The target is FliT from Nitrosomonas, a member of a family of flagellar chaperones. Its binding site is a largely helical surface that mixes hydrophobic patches with charged side chains.

Target sequence: MNEAQILATYKAILATTRQMLVAVEKNEWDTVNKLGQQCKQLTDTLTAHPIRQVLSKEAQKEKVALIQQIFACDAKIRAITEPGITRLHHYLSSVHKAIE

The starting design is an 81-residue minibinder: DRRRRRRLLRELLRNIAARLRDNFWRRYSIFRELYREFGSSRDYDDDDDHSRLEATFREDARNLDDQRDQILPIQPEISAI

Here is the predicted structure of the unmutated complex.
Amino acid sequence: MNEAQILATYKAILATTRQMLVAVEKNEWDTVNKLGQQCKQLTDTLTAHPIRQVLSKEAQKEKVALIQQIFACDAKIRAITEPGITRLHHYLSSVHKAIE
Amino acid sequence: DRRRRRRLLRELLRNIAARLRDNFWRRYSIFRELYREFGSSRDYDDDDDHSRLEATFREDARNLDDQRDQILPIQPEISAI
Repeated sequence: MNEAQILATYKAILATTRQMLVAVEKNEWDTVNKLGQQCKQLTDTLTAHPIRQVLSKEAQKEKVALIQQIFACDAKIRAITEPGITRLHHYLSSVHKAIE
Repeated sequence: DRRRRRRLLRELLRNIAARLRDNFWRRYSIFRELYREFGSSRDYDDDDDHSRLEATFREDARNLDDQRDQILPIQPEISAI
């Protein structure tokens, strides 16, 4: 992969993560799943290439800034989904008591 | 009636749990890969900015590990349903 392709891939991951946040906010879980698959495929493209162009200092800074934005967006997704996981955990604990 | 309602409820909960599980593991995998990519960027000029971001991302990693620990106990119950 060359420098332009690497940066374009990080930009695509960010855009896909932002779309996933919107879908999570709307409870559109089929869309969330599709965007998650797309995001994983994009990320795998970065890690699947054993030989990549060395990034310039400017491109390295842009890469780090893109990662920061991706993580900030993921933290928002986590904040919305964490209560759902917690509620599921509590419900399953209650079902175990009821089945006794 | 009651048995049908219980079965439909269990199927609904299984579908919700599977979607939350799948979304979490995909995001966890993506985070770990990008965190590794961030670590490989250490050698550029701006060490202070890299160190500040590293502290932020370490907290993000800790929060995701906490969420992983919430999901791990539920995983076998989801499969059993």

All structures and binding outcomes here come from computation, not measurement. Each candidate is made from, and compared with, the best design so far, called the reference.

Is L34A predicted to be affinity-enhancing, affinity-reducing or affinity-neutral?

Result: Strongly affinity-reducing. Binder L34, in the first helix, rests against target Y10, T43, I70 and F71. With alanine there, no reliable complex emerges, probably because a methyl group cannot fill this mostly hydrophobic space.

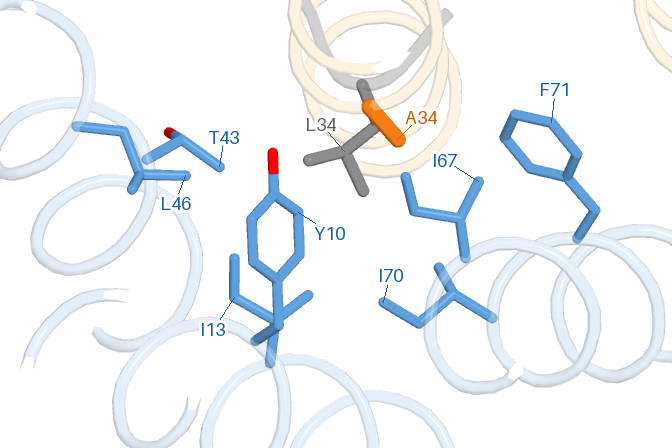
L34A near target Y10, T43, I70 and F71, with the old side chain gray, the new one orange and target residues blue. Here and below, any dashes link polar atoms that lie close in one sampled model; some don't hold up in repeat predictions, and the text doesn't count them.

Is E37Q a predicted improvement over the reference for binding the target?

Result: No, it's on par, and the reference stays. Glutamine at this first-helix position keeps the hydrogen bonds to target Y10 and K63 but gives up the salt bridges to target R52 and K63. The negative charge therefore seems dispensable.

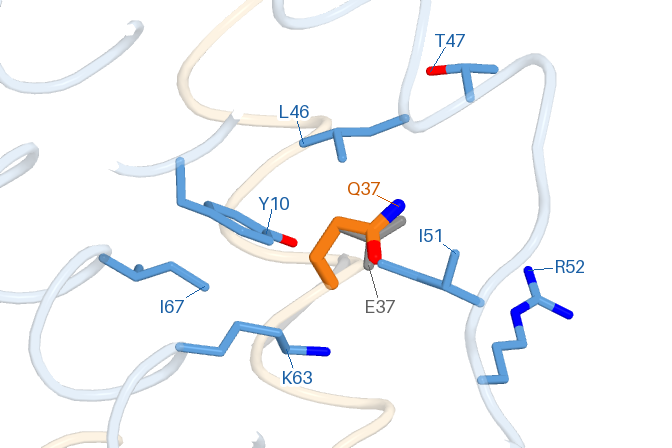
E37Q with target Y10, R52 and K63.

Is the R26F+D60R variant modelled as a weaker or stronger partner for the target?

Result: Stronger, it appears, and it becomes the reference. In the first helix, F26 loses arginine's hydrogen bond to target N33 but still lies against target G36 and Q37, where glycine may leave room for a flat ring. In the second helix, R60 trades aspartate's salt bridge with target R78 for packing against target F71 and a hydrogen bond to its backbone. Neither edit can be credited separately.

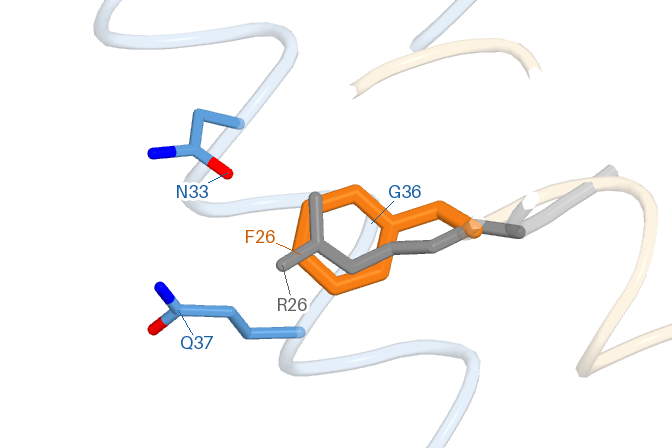
R26F with target N33, G36 and Q37.

Does N23F+T56Y damage predicted binding to the target?

Result: It does; binding suffers greatly. In the first helix, F23 adds target V24, I77 and T81 to asparagine's partners, W29 and V32. In the second, Y56 reaches target Q68 as well as F71. Meanwhile binder L20 and R27 lose packing, so the larger rings may displace their neighbours.

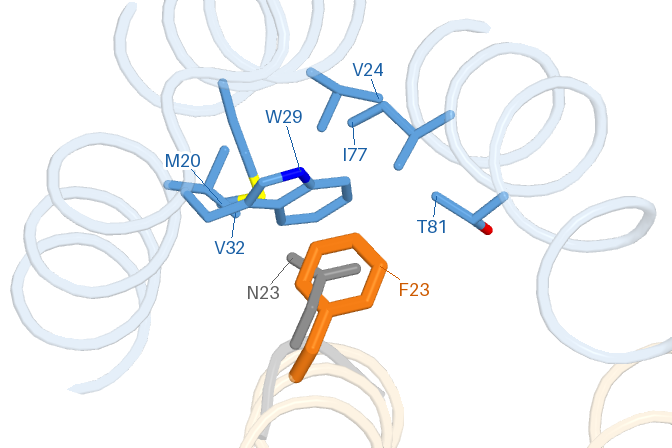
N23F with target V24, W29, V32, I77 and T81.

Is Q67I+I74M expected to be harmful or helpful to the complex?

Result: Very harmful. In the reference's second helix, Q67 lies against target R78, and I74 against target L88 and H89. The candidate has no dependable docked structure, so contacts cannot show whether losing the polar amide or the branched side chain matters more.

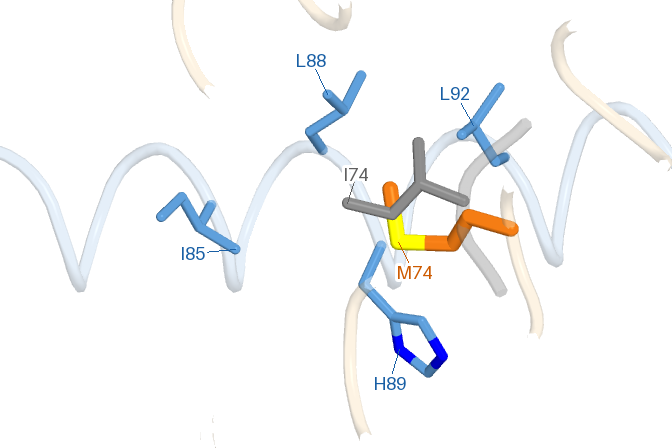
I74M with target I85, L88, H89 and L92.

Does L34V+E77F give better predicted affinity than the reference has?

Result: No, far poorer affinity, with no trustworthy binding arrangement. Valine may be too short to reach target Y10 and T43 as L34 does, echoing the alanine result. However, binder E77, in the second helix, makes a backbone hydrogen bond with target H96, and its replacement could also contribute.

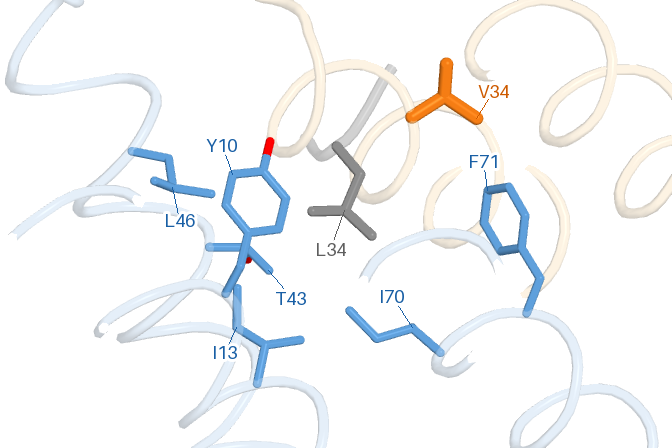
L34V laid onto the earlier design's pose, with target Y10, T43, I70 and F71.

How does N23D+E37K classify in the predictions: affinity-enhancing, affinity-reducing or affinity-neutral?

Result: Sharply affinity-reducing; the placement of the binder becomes uncertain. D23 would put a charge beside hydrophobic target W29 and V32, while K37 would face target K63 with a like charge instead of a salt bridge. Either could be responsible.

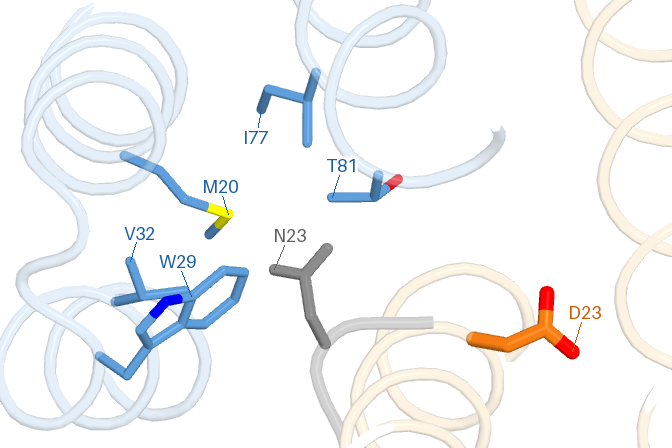
N23D laid onto the earlier design's pose, with target W29, V32 and I77.

Is T56Y alone an improvement over the reference in modelled binding?

Result: No, it's a large step backward. Binder T56 sits against target F71, and with tyrosine no convincing complex forms, perhaps for lack of room. This edit could by itself account for the N23F+T56Y result.

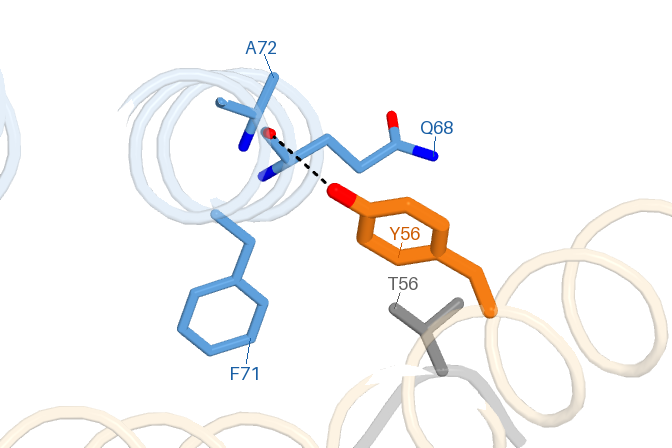
T56Y with target Q68, F71 and A72.

Is the R27I variant predicted to be a weaker or stronger partner?

Result: Much weaker, it appears, with no reliable docking. Binder R27, in the first helix, forms a salt bridge with target D74 and lies along target I77 and R78. Isoleucine has neither the charge nor the reach, which likely explains the loss.

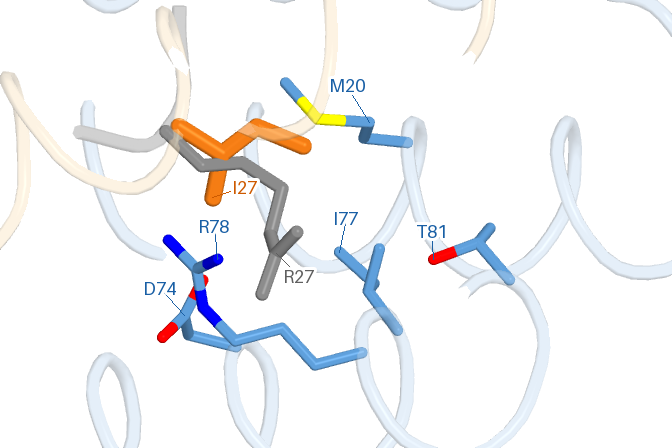
R27I with target D74, I77 and R78.

Is computed binding damaged by N23E+F31W?

Result: It is; binding suffers badly, and the binder finds no well-defined position. E23 would again bring a charge toward target W29 and V32. In the same helix, W31 might crowd target F71, which binder F31 touches. Their effects cannot be separated.

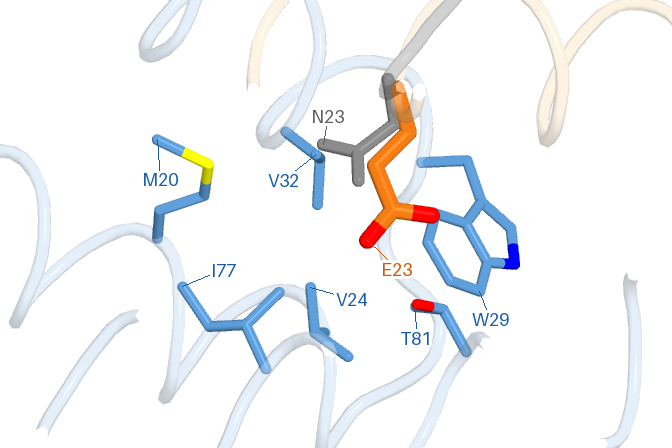
N23E with target V24, W29, V32 and I77.

Is I30V harmful or helpful to the modelled complex?

Result: Very harmful. Binder I30, in the first helix, touches target C39 and T43, whereas valine, one carbon smaller, reaches only C39. Binder E37 also loses its hydrogen bond to target Y10, and binder D43 loses one to the backbone of target L55. A small gap may thus unsettle the wider interface.

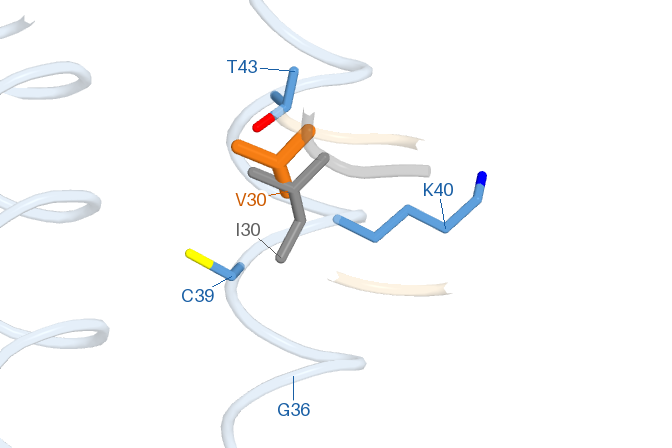
I30V with target G36, C39, K40 and T43.

Does N23L give this binder better expected affinity than the reference has?

Result: Yes, better affinity, and it becomes the reference. Asparagine touches target W29 and V32; leucine touches W29 and I77, and binder Y44 gains a hydrogen bond to target K63. A nonpolar side chain of similar size probably suits this hydrophobic patch better than an amide.

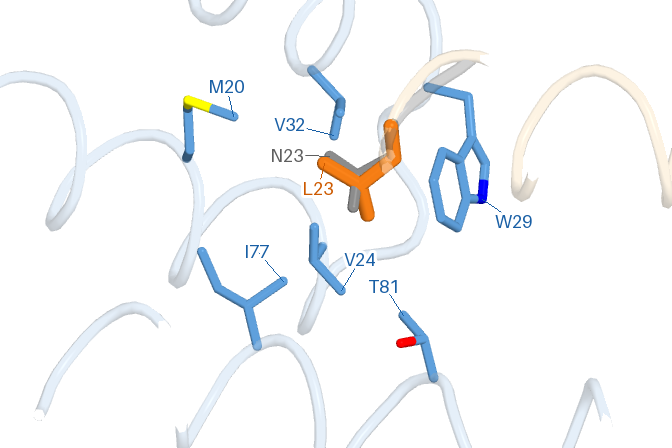
N23L with target W29, V32 and I77.

Which predicted category fits F26N+L34R: affinity-enhancing, affinity-reducing or affinity-neutral?

Result: Strongly affinity-reducing, leaving no credible bound structure. N26 removes the ring lying over target N33, G36 and Q37, and R34 puts a long, charged side chain where leucine meets target Y10 and T43. Both are plausible causes.

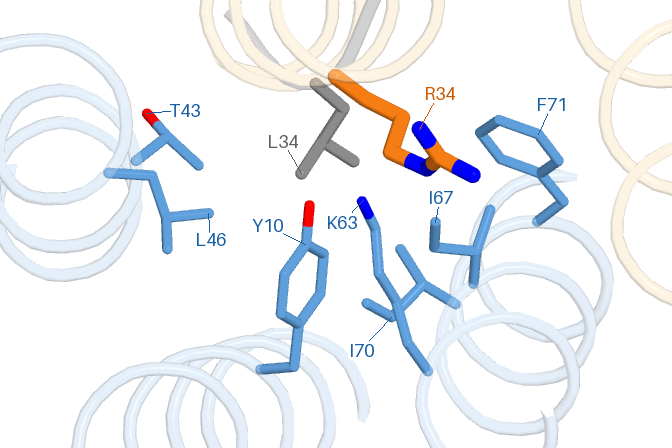
L34R laid onto the earlier design's pose, with target Y10, T43, K63 and I70.

Is R19D an improvement over the reference in computed binding?

Result: No, it's on par, and is not kept. Arginine and aspartate both touch target W29 from this first-helix position, and binder L23 picks up target V32. Reversing the charge here seems to matter little.

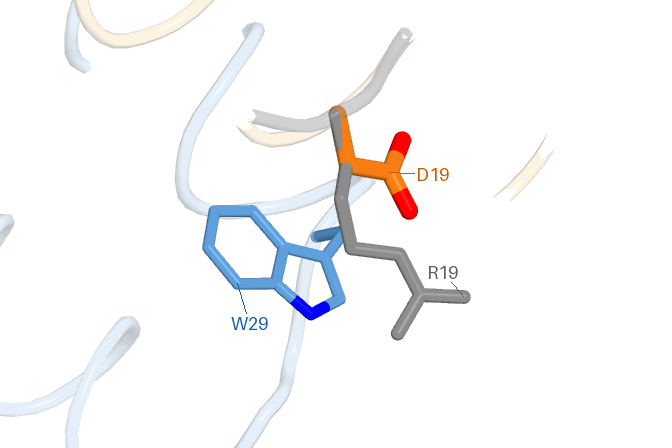
R19D with target W29.

Is the L23F variant expected to be a weaker or stronger partner?

Result: Weaker, it appears. Phenylalanine adds target V24 and V32 to leucine's partners, W29 and I77, but binder L20 loses target T81 and binder R27 no longer packs against target D74. The patch seems to accommodate leucine more comfortably than a bulky ring.

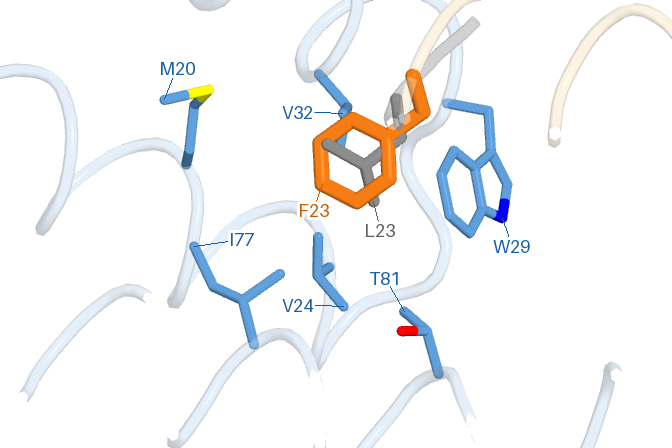
L23F with target V24, W29, V32 and I77.

Does R19D+R36E damage modelled binding to the target?

Result: It doesn't; binding is stable, and the reference stays. D19 still touches target W29, and E36, also in the first helix, touches target T47 as arginine does. Neither contact appears to need a positive charge.

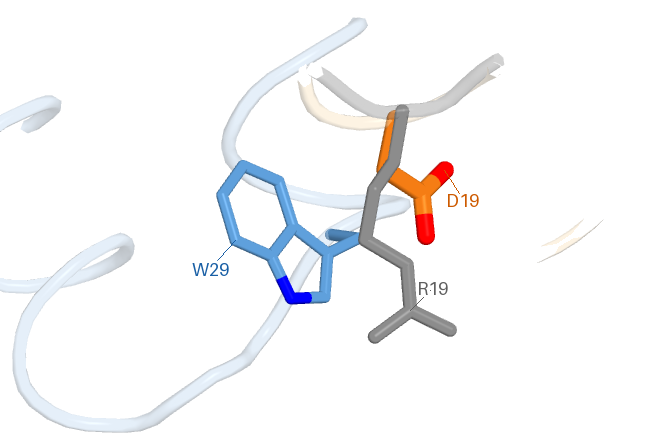
R19D with target W29.

Is E33D+R42A predicted to be harmful or helpful to the complex?

Result: Neither; roughly neutral, so it is not kept. In the first helix, D33 shifts glutamate's hydrogen bond from target T47 to T43 and gains a salt bridge with target K40, while staying near the like-charged target D44. Binder loop position 42 only grazes target V54 with either side chain, and binder D43 loses its salt bridge to target R52. Gains and losses may cancel.

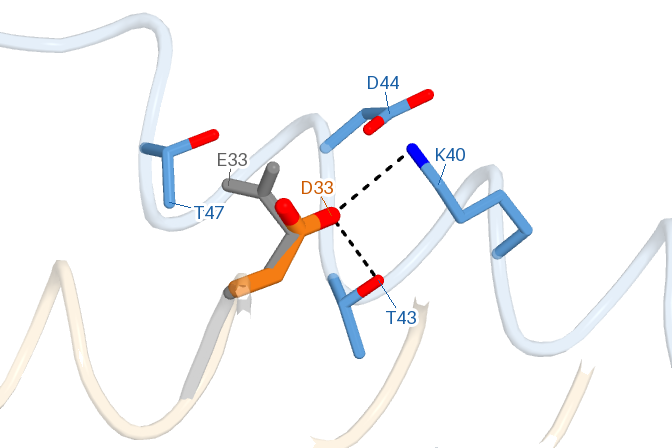
E33D with target K40, T43, D44 and T47.

The best design overall carries N23L+R26F+D60R. Its modelled interface is confident, and its predicted binding is far better than that of the starting design.

Final sequence: DRRRRRRLLRELLRNIAARLRDLFWFRYSIFRELYREFGSSRDYDDDDDHSRLEATFRERARNLDDQRDQILPIQPEISAI

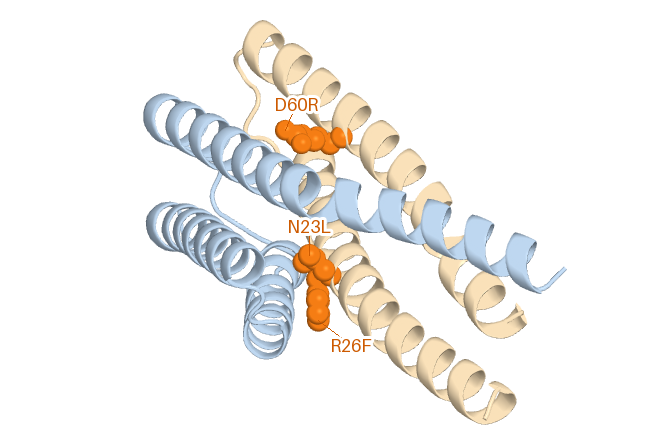
The final complex, with the target pale blue, the binder pale orange and side chains that differ from the start as orange spheres.

For this target, the predictions favor closely fitted hydrophobic side chains along the binder's first helix: L23 against target W29 and I77, I30 against C39 and T43, and L34 against Y10 and T43. They also favor the long, positive binder R27 opposite target D74, and the compact binder T56 beside target F71. Binder F26 and R60 are supported as a pair. Charge matters little at binder positions 19 and 36, and position 37 accepts glutamate or glutamine.

The predictions argue against shortening binder positions 30 or 34, replacing R27 with isoleucine, or placing a bulky ring at 23 or 56. Acids at binder position 23 and lysine at 37 are suspect too, though they appear only alongside other edits.